# Mutating a helical minibinder against a polyketide cyclase

The target is a polyketide cyclase from Seamonhaeicola sp. S2-3, or possibly one domain of it. Its binding site combines a largely hydrophobic helical stretch with neighbouring strands and loops that carry polar and charged side chains.

Target sequence: MLPNERKAERTAIFSTSPESIFNLITDNRNWKWRSNLKEVQILESAGDNEIFKEIQKKGQAITFKVKSKIPYSRYEIEIIEANGFTGYWTGTLEETDNGGTELTFTEYATIKNPFIKVLSYLFFDLGSTIDQYLGDIAKAIGEEYNKHASDQQK

The binder has 68 residues and meets this site with two helices.

Starting binder sequence: DDDDEEEFEEDMAAMRFIFNNREDEMEKKGFSPEDERLFVLLFSLFVSIFVFLFFFFNFLRSRRRRRR

All structures and outcomes here are computed predictions, not measurements. Each round mutates the baseline, meaning the best design so far, and is judged against it.

## Round 1: F46->R

F46, in the binder's second helix, rests against target F115 and L119. With arginine there, predicted affinity falls sharply, and F46 stays. The model cannot place the variant reliably, probably because a charge is costly to bury against these nonpolar side chains.

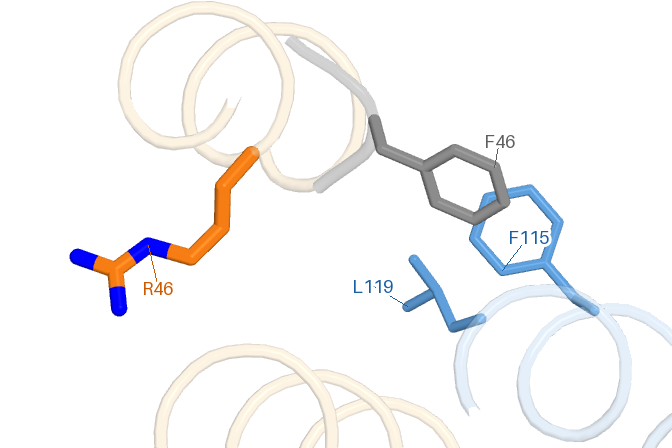
F46->R is overlaid on the earlier design's pose, with the old side chain gray, the new one orange, and target F115 and L119 blue. The close-ups each come from a single predicted structure, whose polar contacts are dashed; the description keeps to bonds found in a majority of the models.

## Round 2: E25->N

E25, in the binder's first helix, hydrogen-bonds to target S128 while lying near the like charge of target D125. The asparagine variant is far less likely to bind, by the model, and is discarded. No dependable binding arrangement emerges. Glutamate's reach toward S128 may matter more than any repulsion from D125.

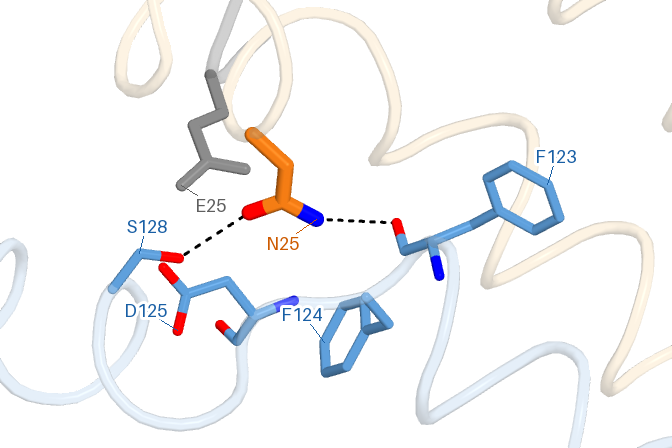
E25->N is shown with target F123, F124, D125 and S128.

## Round 3: F43->Y

This mutation adds a hydroxyl to binder F43, which contacts target L119 and F123 from the second helix. Predicted affinity holds steady, so the baseline stands. Y43 keeps L119 but loses F123, which binder L42 now touches, perhaps in compensation.

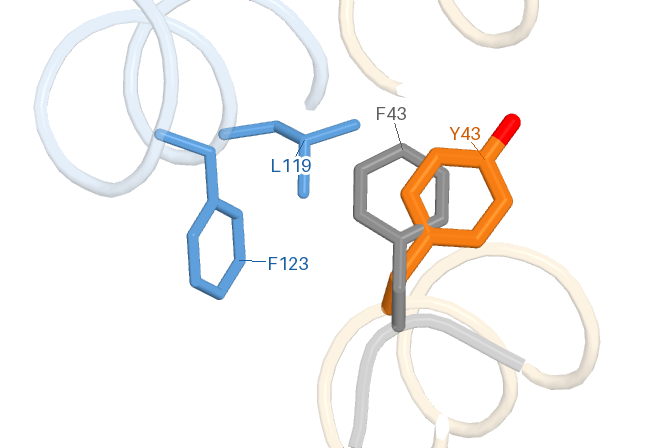
F43->Y appears beside target L119 and F123.

## Round 4: F50->D

Farther along the second helix, binder F50 lies against target F115. The modelled interface deteriorates severely with aspartate, and the mutation is dropped. The binder's placement becomes uncertain, plausibly because a short, strongly hydrated carboxylate is a poor partner for an aromatic ring.

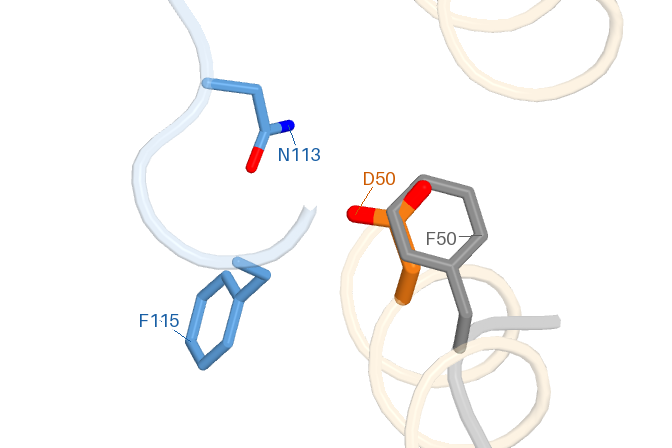
F50->D is drawn with target N113 and F115.

## Round 5: A14->S

A14, in the binder's first helix, only grazes target Q60, N83, G84 and I116. Serine leaves the design about as likely to bind, by the model, and is not adopted. Its hydroxyl forms a hydrogen bond to the N83 backbone, which may merely repay the cost of shedding water.

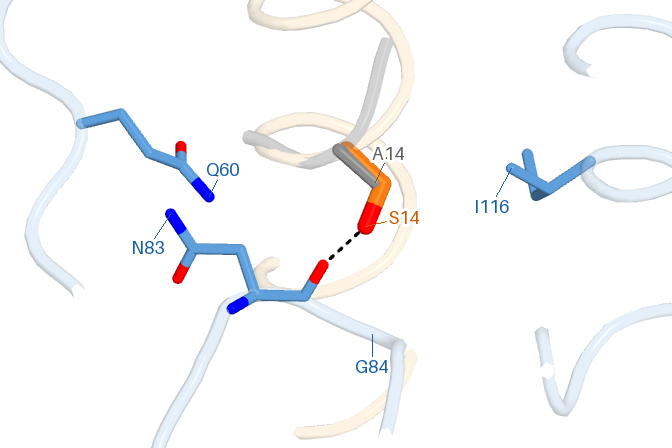
A14->S is shown among target Q60, N83, G84 and I116.

## Round 6: A14->L

The same alanine, with its marginal reach to target Q60, N83, G84 and I116, now becomes leucine. Predicted affinity rises, and A14->L enters the baseline.

L14 nestles against target G84, F85, I111 and I116, suggesting that it fills a hydrophobic recess that alanine leaves open. Elsewhere, binder F17 shifts from target Q56 to K58, and binder F50 gains target I116.

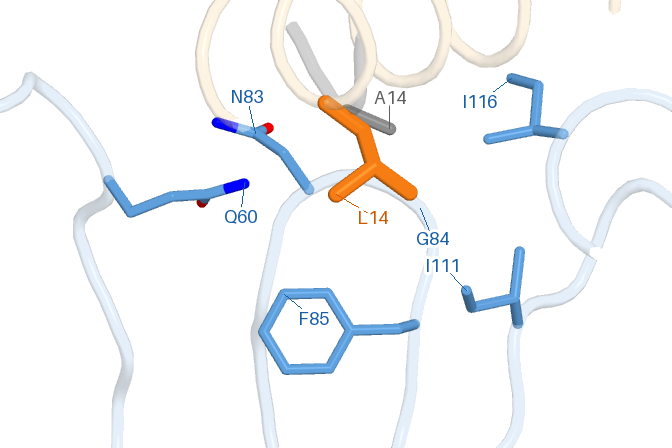
A14->L is shown among target Q60, N83, G84, F85, I111 and I116.

## Round 7: I49->L

Binder I49 touches target F115 from the second helix. Exchanging it for leucine makes little difference to the modelled interface, and I49 remains. Leucine meets the same ring, so the position of the side chain's branch seems unimportant here.

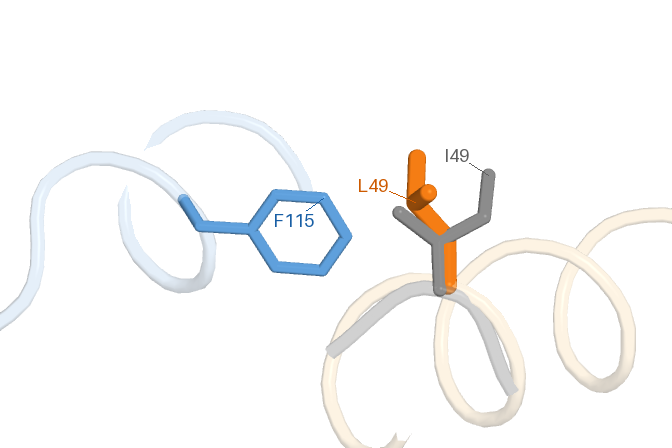
I49->L appears next to target F115.

## Round 8: I49->M

Flexible, unbranched methionine replaces binder I49 beside target F115. Predicted affinity is essentially unchanged, as is the baseline. M49 also contacts F115, consistent with a position that accepts several hydrophobic shapes of similar size.

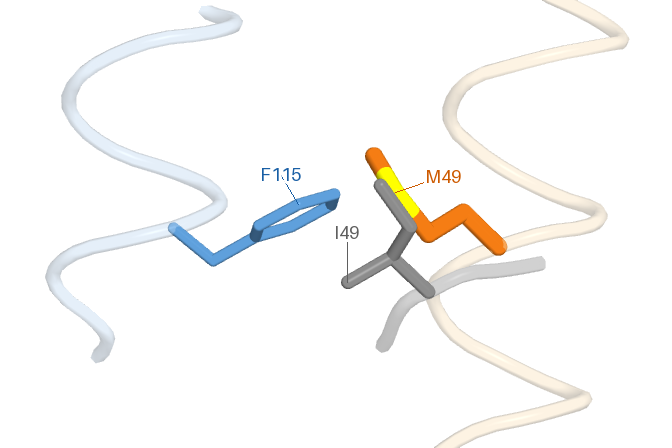
I49->M appears next to target F115.

## Round 9: F17->L/I18->L

In the binder's first helix, F17 contacts target K58, Q60 and F124, while I18 contacts target S120, F123 and F124. With leucine at both positions, predicted affinity falls steeply, and neither is kept.

L17 retains only Q60, and L18 holds S120 and F124 but trades F123 for target L119. Reduced packing around the target's adjacent phenylalanines is a plausible cause, although this round cannot separate the mutations.

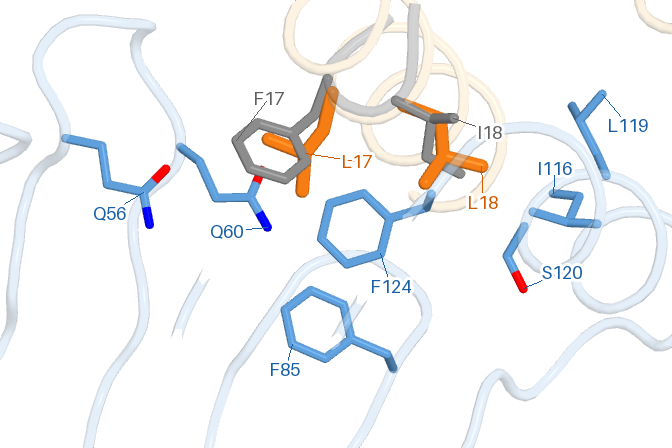
F17->L/I18->L is drawn with target Q56, Q60, F85, I116, L119, S120 and F124.

## Round 10: D24->Q

D24, in the binder's first helix, lies against target K58 and forms a salt bridge with it. The glutamine variant is no more or less likely to bind, by the model, so D24 stays. Q24 scarcely reaches K58. The salt bridge apparently contributes little, as is common when water competes for the charges.

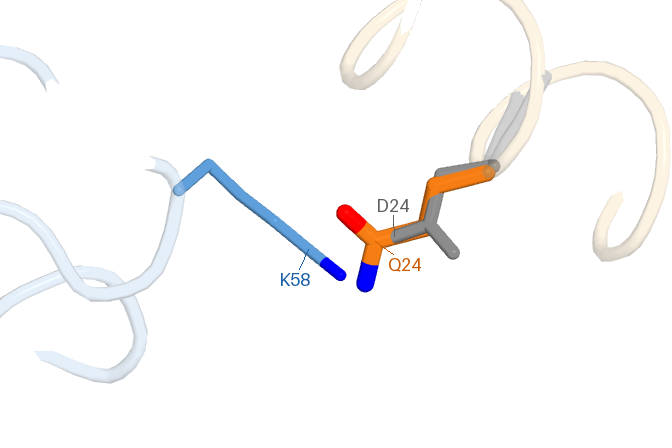
D24->Q is shown near target K58.

## Round 11: N21->H/F50->Y

Binder N21, in the first helix, hydrogen-bonds to target K58 and touches F124, while binder F50 contacts target F115 and I116. The modelled interface improves, and both mutations are carried forward.

H21 lies against target F124 and D125 and hydrogen-bonds to the D125 backbone. Y50 keeps F115 but not I116, and binder F17 moves from target K58 back to Q56. Histidine's combination of a flat ring and polar nitrogens may suit this loop, but the gain cannot be assigned to either mutation alone.

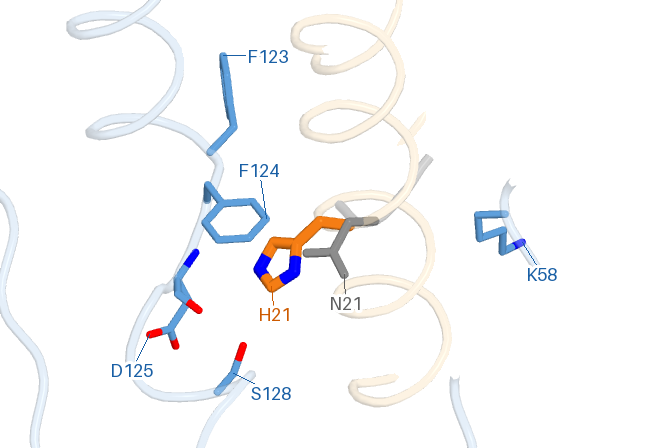
N21->H is shown with target K58, F123, F124, D125 and S128.

## Round 12: F17->V/N20->D

Binder F17 now contacts target Q56, Q60 and F124, and N20, a turn farther along the helix, just brushes target K58. Predicted affinity stays about level, and the pair is not adopted.

V17 touches only Q60, D20 has no persistent partner, and binder I18 gains target L119. The ring at position 17 thus seems dispensable in this setting. That points toward I18->L as the problem in round 9, although the baselines and substitutions differ.

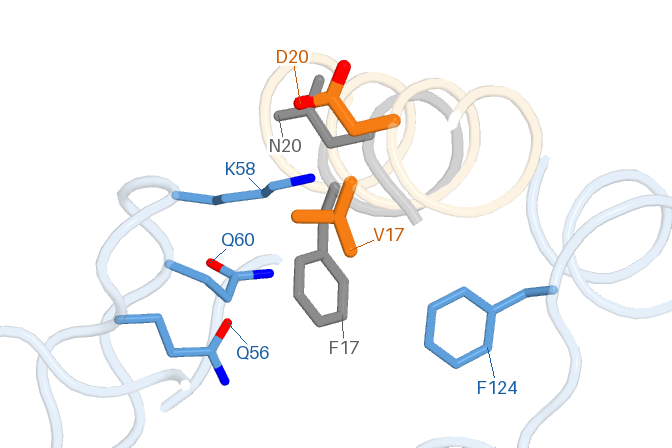
F17->V/N20->D is drawn with target Q56, K58, Q60 and F124.

## Round 13: Y50->K

Binder Y50 leans on target F115. Lysine makes the design less likely to bind, by the model, so tyrosine remains. K50 only skims target N113 and F115. Binder D11 gains a hydrogen bond to N113 and binder L42 reaches target F123, but these apparently fail to offset the lost aromatic packing. Charges of both signs have now fared poorly at position 50.

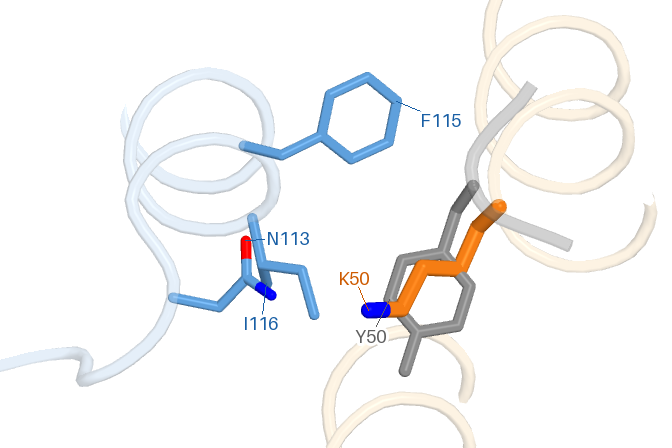
Y50->K appears with target N113, F115 and I116.

## Round 14: D11->N

D11, early in the binder's first helix, touches target I116. The modelled interface is much the same with asparagine, leaving the baseline in place. N11 preserves the I116 contact, which suggests that the negative charge is not needed.

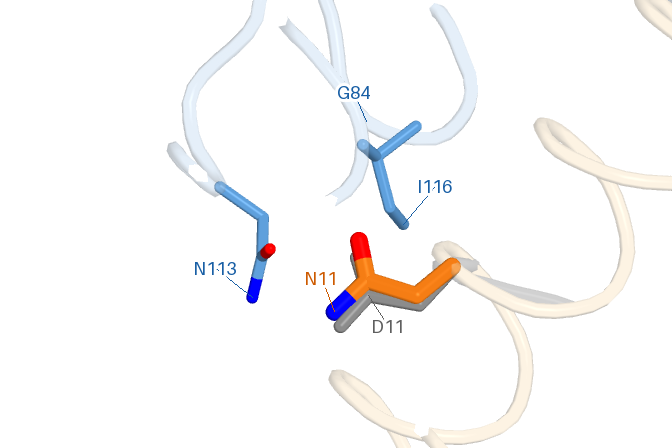
D11->N is shown with target G84, N113 and I116.

## Round 15: L14->Y/D24->I

Binder L14 sits among target G84, F85, I111 and I116, and binder D24 forms its salt bridge with target K58. Predicted affinity falls, and both mutations are set aside.

Y14 keeps leucine's partners and adds target N83, I24 touches K58 without a charge pairing, and binder I18 gains target L119. The contacts alone do not explain the decline. Since losing the salt bridge is tolerated in round 10, tyrosine may be too bulky or polar for the recess, though a cost from I24 cannot be excluded.

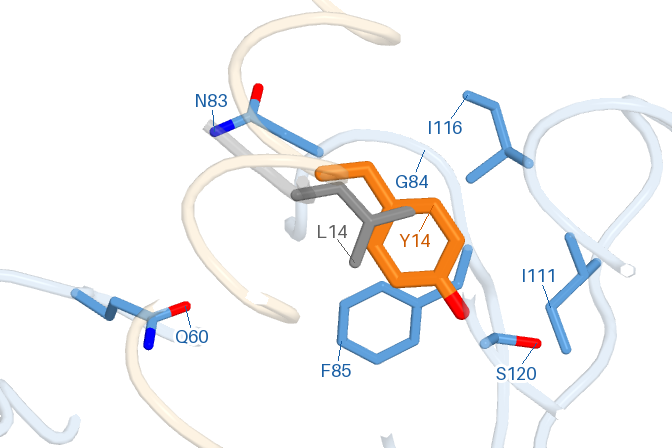
L14->Y is shown among target Q60, N83, G84, F85, I111, I116 and S120.

## Round 16: A13->E/F46->Y

Binder A13, in the first helix, touches target N83, while binder F46 contacts target F115, L119 and L122. Together the mutations leave predicted affinity about where it was, and the baseline is retained.

E13 still meets N83. Y46 keeps F115 and L119, loses L122 and hydrogen-bonds to the F115 backbone. Binder D11 also gains a hydrogen bond to target N113, while binder D24 loses its salt bridge. These gains and losses may cancel, or each may be small.

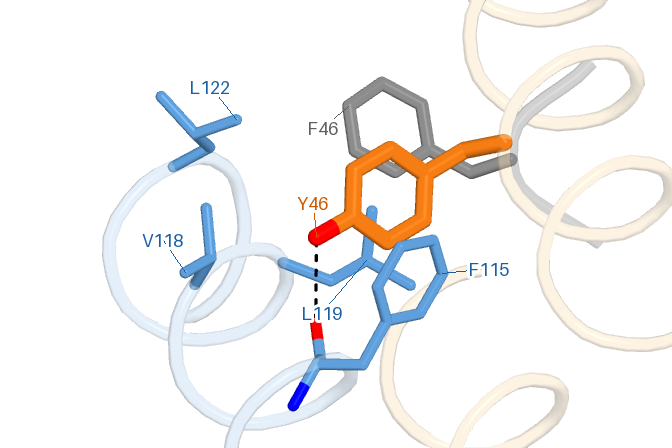
F46->Y is drawn with target F115, V118, L119 and L122.

## Round 17: F46->L

Leucine replaces the ring of binder F46, which lies against target F115, L119 and L122. The variant is more likely to bind, by the model, and becomes the baseline.

L46 contacts target L119 and F123. On the binder, I18 gains target L119 as F43 loses it, and L53 reaches target F115. A smaller side chain that is still nonpolar may let both helices settle more comfortably against the target.

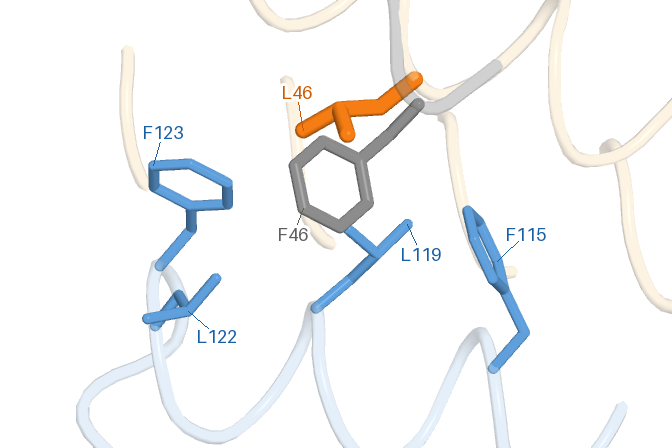
F46->L is drawn with target F115, L119, L122 and F123.

## Round 18: E6->R

Binder E6, near the start of the first helix, has no lasting contact with the target. Reversing its charge has no clear effect on predicted affinity, and E6 stays. R6 likewise finds no partner, probably because it lies outside the interface. Elsewhere, binder F43 regains target L119, while binder N20 and L53 lose target K58 and F115, respectively.

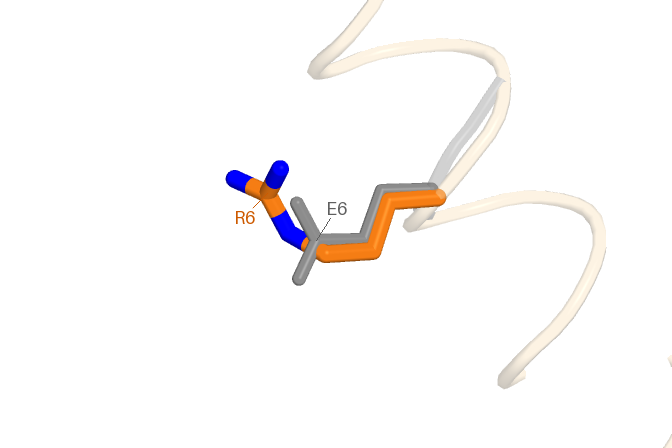
E6->R is shown with no target residue near enough to draw.

## The final design

The best design is the baseline from round 17, carrying A14->L/N21->H/F46->L/F50->Y. By the model, it is far more likely to bind than the starting design, and its interface is predicted with confidence.

Final binder sequence: DDDDEEEFEEDMALMRFIFNHREDEMEKKGFSPEDERLFVLLFSLLVSIYVFLFFFFNFLRSRRRRRR

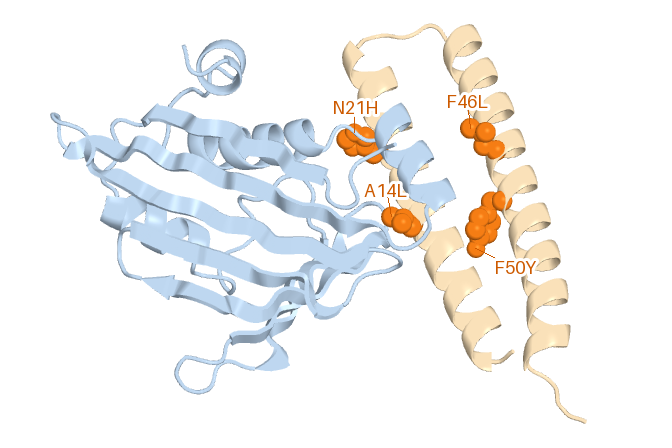
The final complex shows the target in pale blue and the binder in pale orange, with side chains that differ from the start as orange spheres.

## What this target wants from a binder

The predictions favor hydrophobic coverage of target F115, I116, L119, F123 and F124. On the binder's first helix, position 14 does best with leucine, which reaches target F85 and I111 where alanine and serine do not. Binder M15 and I18 continue this nonpolar face, and isoleucine is the safer choice at 18, although it is never mutated alone. At the polar edge, the predictions favor keeping binder E25 opposite target S128. They also support binder H21 against the backbone of target D125, though only as tested together with Y50.

On the binder's second helix, they favor leucine over an aromatic ring at 46 and an aromatic ring over a charge at 50. Position 49 accepts isoleucine, leucine or methionine, and 43 accepts phenylalanine or tyrosine.

The changes to avoid, by the model, are arginine at 46, either charge at 50, asparagine at 25, and the pairs F17->L/I18->L and L14->Y/D24->I. Altering the charge at binder position 6, 11 or 24 alone does little, so the predictions chiefly favor fitting the size of nonpolar side chains to the target's hydrophobic surface.